# Fitting a nanobody to a FeoA-like domain

The site on this ferrous iron transporter FeoA-like domain-containing protein from Bacillaceae poses a mixed chemical problem. Nonpolar side chains lie among arginines, a glutamate and stretches of strand backbone, so a binder must cover greasy surface while leaving polar groups with partners or access to water.

Target sequence: MVLADLKQGEKATIKDLSSLNQLVKTRLMNLGIYLGSEVNVKTKMPLGGPCVVECNGQRIGIRLHEANSIRVEKK

Starting nanobody: EVQLVESGGGLVQPGRSLTLSCAASGSISSSYIDGWYRQAPGKQRELVAAIDGDITGYADSVKGRFTISRDNAKNSIYLQMNSLRPEDTALYYCARHPLYRDKTLYWGQGTQVTVSS

Computed backbone of the complex, before any changes:
């Protein structure tokens, strides 16, 4: 499944980031977000707004179509 | 730090038009999703329009009447509101949502739009 499929309050582990462009991967890496990172979906904004996740105590807005390119395993 | 200042609200008759403006200070070429929210008395704040580059989204209640736009050179966000109805009466807020940064959502102070005969 992909990160964009998660509902608010669901937790998952990142399994694949290979479909993201390098700039987005670098930004995630600089935030400490890698393969195996646990993420918690805090808010999904409507109207094409960002998917807000919590990881390592940080809240991070991820563009919805980029969340569609992040494979995850639900916990 | 981002600061947002809205303007253009007022009292208008039904069927008239208004343009809301939002002047942002800070970075102009960062990855942001910008939006206009509104809050009517006794209601919760709702997102009415959002913009991410060339991609726009609208609440069903305003589709075809409202248009969001962004001028990156002026660091400004606009909401063109046509065919206004009494139900559009609300305090309108500009909002800026950074992507892939710390979790700050920036709000303006709001501008009042009142649609009444």
């Amino acid at each position: 499944m992909v990160l964009a499929d998660l509902k608010q309050g669901e937790k998952a582990t990142i399994k694949d980031l290979s479909s993201l462009n390098q700039l987005v991967k670098t930004r995630l890496m600089n935030l400490g977000i890698y393969l195996g990172s646990e993420v918690n979906v805090k808010t999904k904004m409507p109207l094409g707004g960002p998917c807000v996740v919590e990881c390592n105590g940080q809240r991070i807005g991820i563009r919805l179509h980029e969340a569609n390119s992040i494979r995850v395993e639900k916990k | 730090e981002v600061q947002l200042v809205e303007s253009g609200g007022g009292l208008v008759q039904p069927g008239r038009s208004l343009t809301l403006s939002c002047a942002a200070s800070g970075s102009i070429s960062s990855s942001y999703i910008d939006g206009w929210y509104r809050q009517a008395p006794g209601k919760q704040r709702e997102l009415v329009a959002a913009i991410d580059g060339d991609i726009t989204g609208y609440a069903d209640s305003v589709k075809g009447r409202f248009t969001i736009s962004r001028d990156n050179a002026k660091n400004s966000i606009y909401l063109q509101m046509n065919s206004l109805r009494p139900e559009d009466t609300a305090l309108y807020y500009c909002a800026r949502h950074p992507l892939y940064r710390d979790k700050t959502l920036y709000w303006g102070q709001g501008t009042q739009v009142t649609v009444s005969s």

All structures and outcomes here are computed, and none has been checked by experiment. Residues are numbered sequentially along each chain, without an antibody numbering scheme.

In the starting model, binder Ile33, His97 and Leu99 gather around target Pro50, and binder Leu47 meets target Pro46 and Leu47. Binder Asp52 pairs with target Arg63, while binder Tyr100 lies against the target's helices. Each mutant is made from the running best nanobody and compared with it.

## 1. Tyr58Gly

Tyr58Gly in CDR2 is a predicted loss. The tyrosine only grazes target Leu47, yet without it the nanobody has no reliable placement. So light a contact hardly explains this; glycine may instead loosen the binder's own backbone.

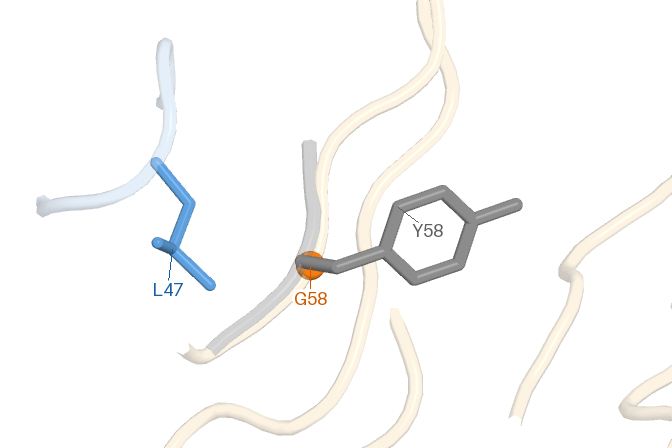
Tyr58Gly laid onto the earlier pose near target Leu47, with the old side chain gray, the new residue orange and the target blue. Each close-up shows one of several predicted models, with close polar atoms joined by dashes; the text follows the consensus of the predictions, so the two can differ.

## 2. Ile33Pro

The CDR1 mutant Ile33Pro scores below the running best. Isoleucine rests against target Pro50, whereas the proline mutant has no dependable pose. Proline reaches less far and constrains the backbone, either of which could disturb this nonpolar contact.

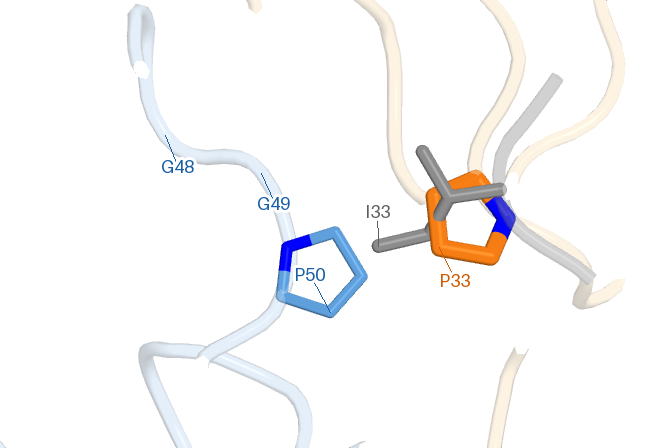
Ile33Pro beside target Gly48, Gly49 and Pro50.

## 3. Lys103Ala

Lys103Ala in CDR3 brings a predicted gain and is carried forward. Lysine merely brushes target Arg59, a like charge. Alanine nestles against target Val52 and Ile60, and both it and binder Asp102 form backbone hydrogen bonds with Arg59. A small side chain probably lets the two backbones approach.

Nearby, binder Tyr100 gains a hydrogen bond to target Arg63 but leaves target Val24 and Ile62. Binder Arg101 reaches target Leu31, and binder Leu99 comes off target Gly61.

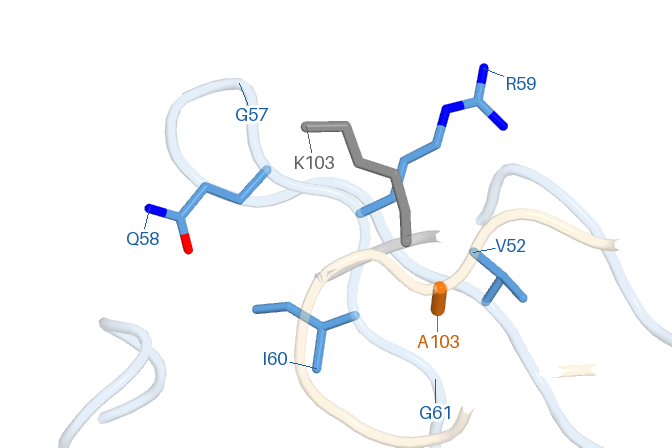
Lys103Ala with target Val52, Gly57, Gln58, Arg59, Ile60 and Gly61.

## 4. Ser30Asp

Ser30Asp in CDR1 gives a predicted loss. Serine has no stable partner, while aspartate forms a salt bridge with target Arg27, and binder Asp52, Leu99 and Tyr100 add packing. However, binder Tyr37 and Leu105 leave target Met45, and binder Asp102 loses its backbone bond to target Arg59. These losses may outweigh the new charge pair.

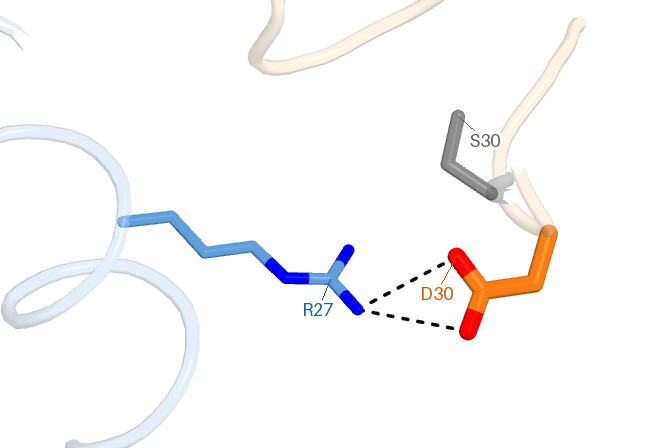
Ser30Asp and target Arg27, with the old binder laid onto the new pose.

## 5. His97Leu

With His97Leu in CDR3, the mutant scores far above the running best and replaces it. Histidine contacts target Met45 and Pro50; leucine contacts Pro50 and Val52. A hydrocarbon side chain likely suits this nonpolar patch better than a polar ring, even though binder Tyr37 loses touch with target Met45.

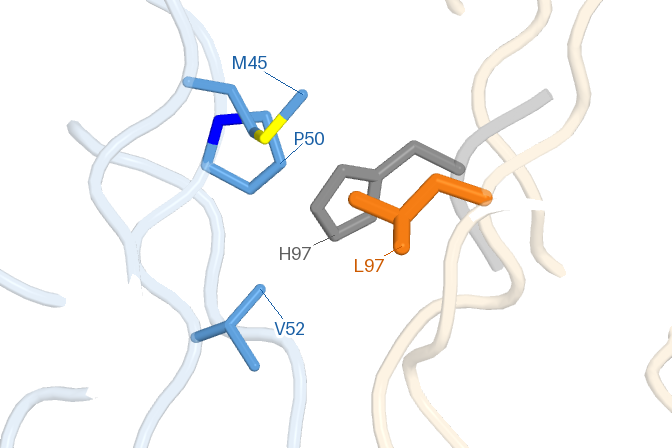
His97Leu among target Met45, Pro50 and Val52.

## 6. Asp52Gln

Asp52Gln in CDR2 produces a large predicted loss. Glutamine touches target Arg63 but, being neutral, cannot keep aspartate's salt bridge. This suggests that the charge matters more than contact alone.

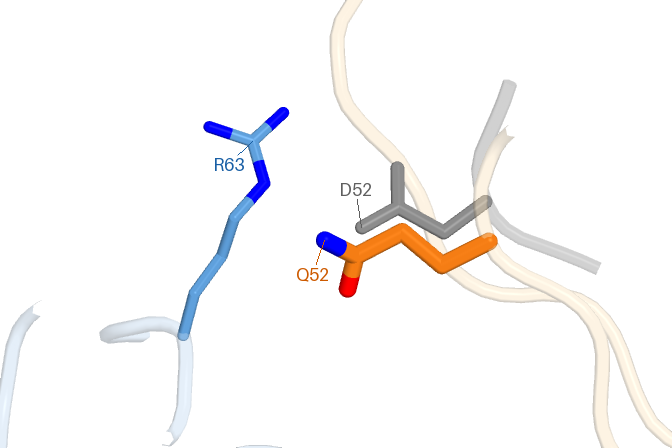
Asp52Gln next to target Arg63.

## 7. Gly57Asn

Gly57Asn in CDR2 is a predicted gain and joins Lys103Ala and His97Leu in the running best. Both glycine and asparagine only skim target Leu47, so the contacts do not explain the improvement.

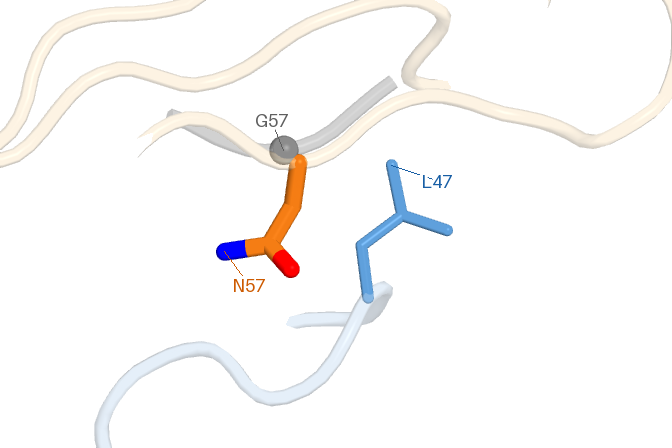
Gly57Asn near target Leu47.

## 8. Ser30Asp

Ser30Asp, now made alongside binder Leu97 and Asn57, scores about level with the running best and is not kept. Neither residue holds a target contact, and the salt bridge of mutant 4 is absent. The effect of a mutation can evidently depend on the rest of the binder.

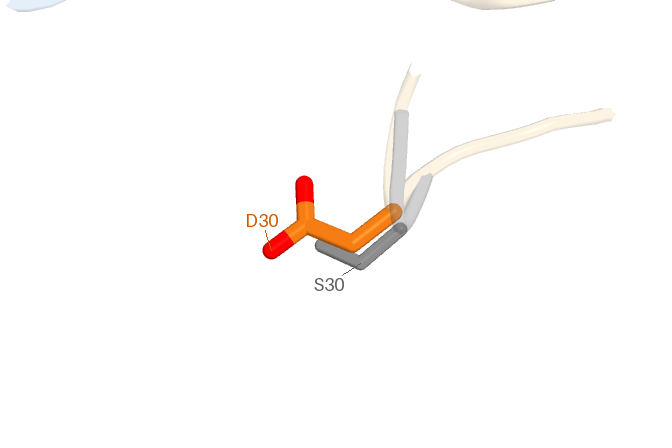
Ser30Asp, with no target residue close enough to draw.

## 9. Asp52Gly

Asp52Gly falls far below the running best. Removing the side chain removes both the packing and the salt bridge with target Arg63. As with glutamine, the missing carboxylate is the likely cause.

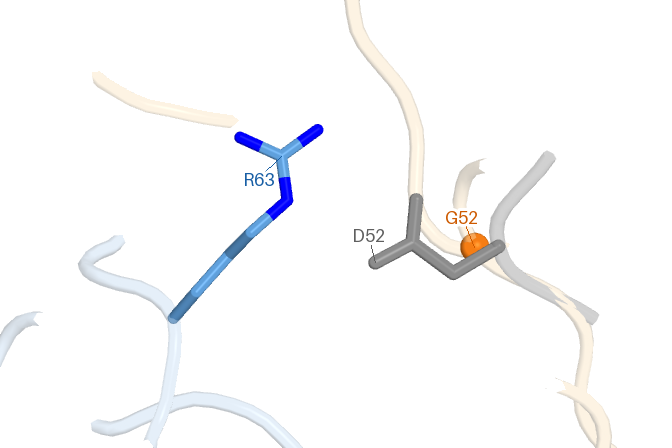
Asp52Gly beside target Arg63.

## 10. Tyr100His

Tyr100His in CDR3 is a large predicted loss. Tyrosine lies against target Arg27, Leu28 and Glu66, hydrogen-bonds to Arg63 and Glu66, and pairs its backbone with that of Gly61. With histidine, the complex cannot be modelled reliably. The smaller ring probably cannot span the same nonpolar and polar partners.

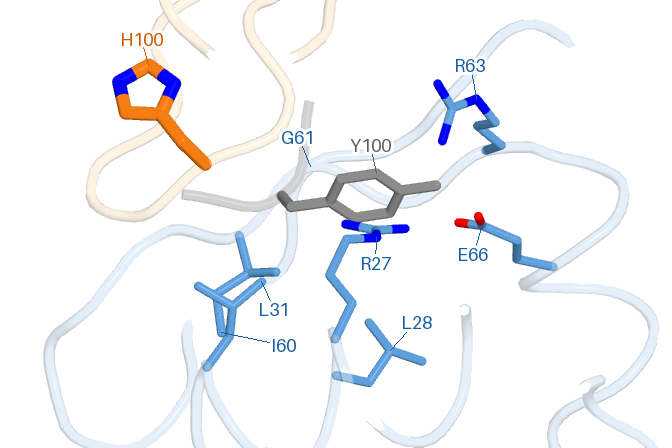
Tyr100His with target Arg27, Leu28, Leu31, Ile60, Gly61, Arg63 and Glu66.

## 11. Tyr100Asp

At the same position, Tyr100Asp scores below the running best. Aspartate trades tyrosine's network for a salt bridge with target Arg27. Binder Leu99 takes over the backbone bond to target Gly61, and binder Ala103 leaves target Val52. The new interactions seem to compensate only partly for the ring.

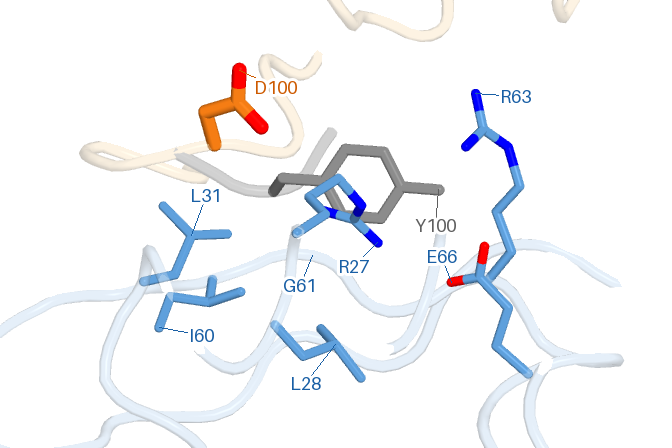
Tyr100Asp amid target Arg27, Leu28, Leu31, Ile60, Gly61, Arg63 and Glu66.

## 12. Tyr100Arg

Tyr100Arg leads to a large predicted loss. Tyrosine's packing and hydrogen bonds give way to an uncertain pose. A positive charge may be unwelcome near target Arg27 and Arg63, although all three replacements share a simpler deficit: they lack the phenol ring.

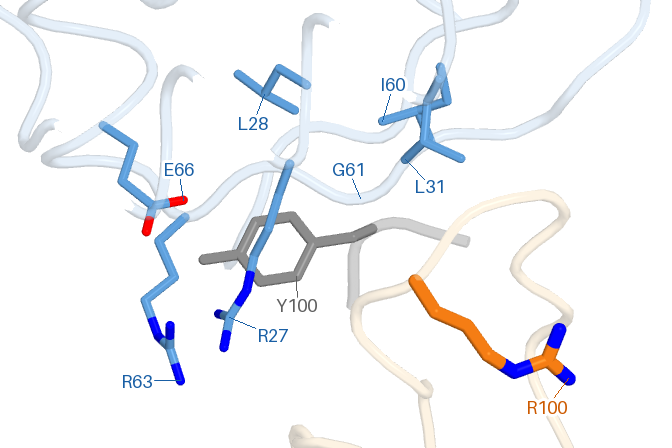
Tyr100Arg laid onto the earlier pose, with target Arg27, Leu28, Leu31, Ile60, Gly61, Arg63 and Glu66.

## 13. Asp52Pro

The Asp52Pro mutant scores far below the running best. Proline makes no lasting target contact, so the salt bridge to target Arg63 disappears. The binder also shifts, and its Tyr100 loses packing with target Leu28 and the hydrogen bond to Arg63. Backbone strain may add to the cost of the lost charge.

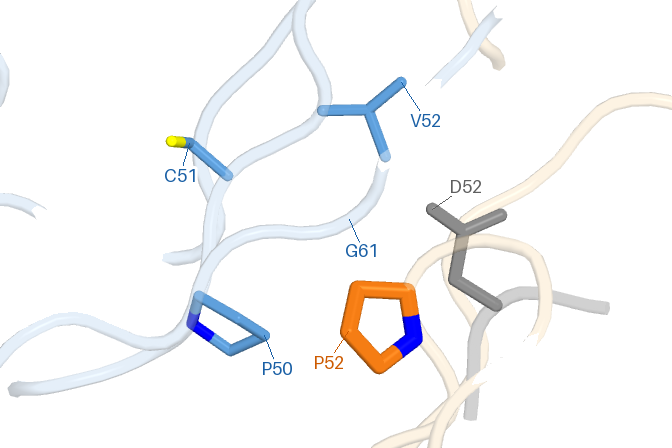
Asp52Pro with target Pro50, Cys51, Val52 and Gly61, the old binder laid onto the new pose.

## 14. Ser31Tyr

Ser31Tyr in CDR1 leaves the prediction essentially unchanged and is not carried forward. Serine scarcely reaches target Arg27, whereas tyrosine lies against it and forms a hydrogen bond. These contacts may only repay the cost of displacing water from the arginine.

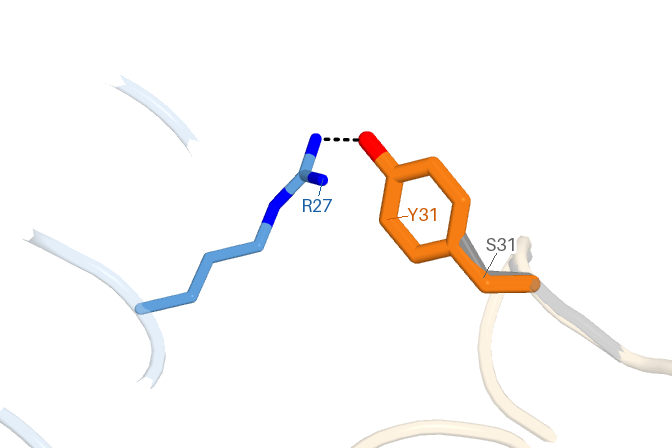
Ser31Tyr next to target Arg27.

## 15. Arg101Lys

Arg101Lys in CDR3 roughly ties with the running best, which keeps arginine. Either residue leans on target Leu31, probably through the hydrocarbon stretch that both possess. Binder Tyr100 loses contact with target Leu28 at no evident cost.

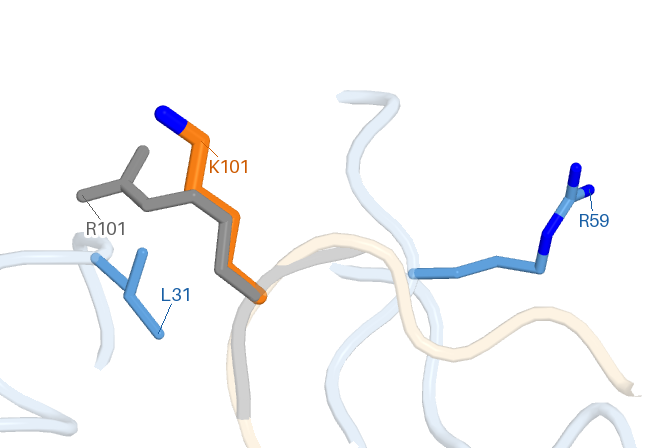
Arg101Lys near target Leu31 and Arg59.

## 16. Asp102Thr

For Asp102Thr in CDR3, the result is a predicted loss. The backbone hydrogen bond with target Arg59 survives, so the contacts leave this unexplained. Losing a negative charge near that arginine is one possible cause.

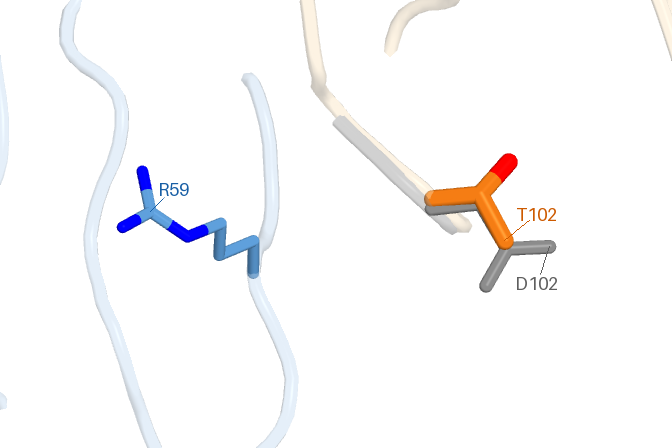
Asp102Thr beside target Arg59.

## 17. Ala103Val

Ala103Val scores far below the running best. Valine still meets target Val52 and Ile60 and adds Gly61, but loses alanine's packing and backbone bond with Arg59. Binder Asp102 also loses its bond to that arginine, and binder Leu97 leaves target Val52. The branched side chain probably wedges the backbones apart, consistent with lysine also lacking these bonds.

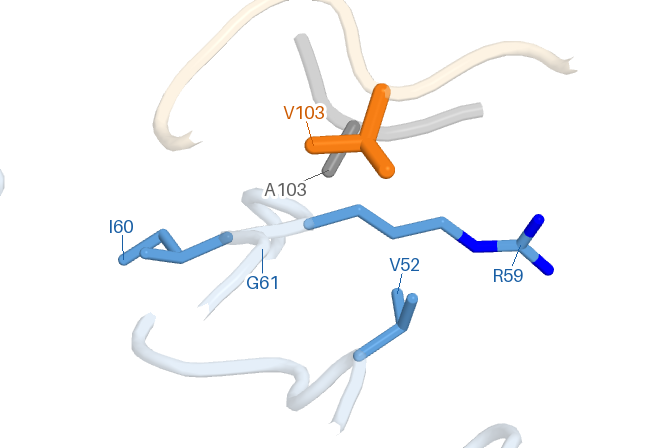
Ala103Val with target Val52, Arg59, Ile60 and Gly61.

## 18. Ser31Gly

Ser31Gly makes no appreciable predicted difference, and serine stays. Glycine gives up the faint contact with target Arg27. Since tyrosine also changes little, this position appears to contribute little to the interface.

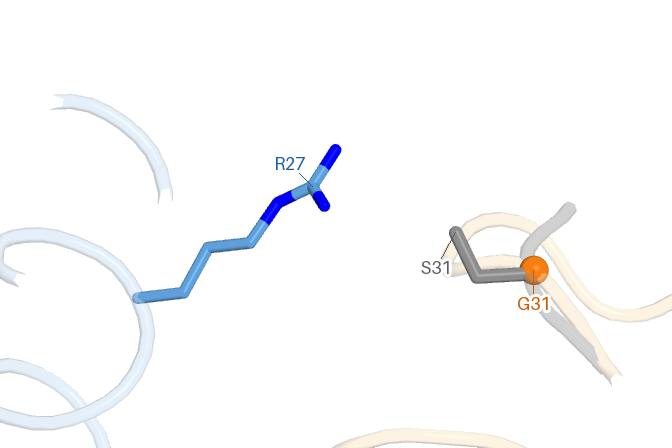
Ser31Gly near target Arg27.

## What the predictions favor

The overall best design carries Gly57Asn+His97Leu+Lys103Ala. It scores far above the start, and its interface is predicted with confidence.

Final nanobody: EVQLVESGGGLVQPGRSLTLSCAASGSISSSYIDGWYRQAPGKQRELVAAIDGDITNYADSVKGRFTISRDNAKNSIYLQMNSLRPEDTALYYCARLPLYRDATLYWGQGTQVTVSS

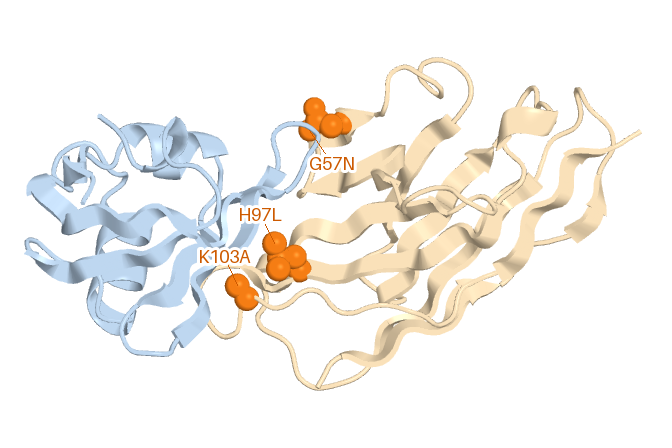
The whole final complex, with the target pale blue, the binder pale orange and side chains that differ from the start as orange spheres.

The predictions favor an interface carried mainly by CDR3. Binder position 97 suits an aliphatic side chain against target Pro50 and Val52, and position 100 prefers tyrosine, which combines packing with hydrogen bonding. A small residue at 103 appears to let the backbone of binder residues 102 and 103 pair with target Arg59. In CDR2, position 52 needs a negative charge facing target Arg63.

Binder Ile33, Leu47, Leu99, Arg101 and Leu105 supply the surrounding packing. Binder Asn57, Tyr58 and Asp102 are preferred to the alternatives tried, for reasons the contacts leave open. Reaching for target Arg27 from binder positions 30 or 31 brings no predicted gain. The models disfavor neutralizing Asp52, replacing Tyr100, adding bulk at 103, and placing proline at 33 or glycine at 58.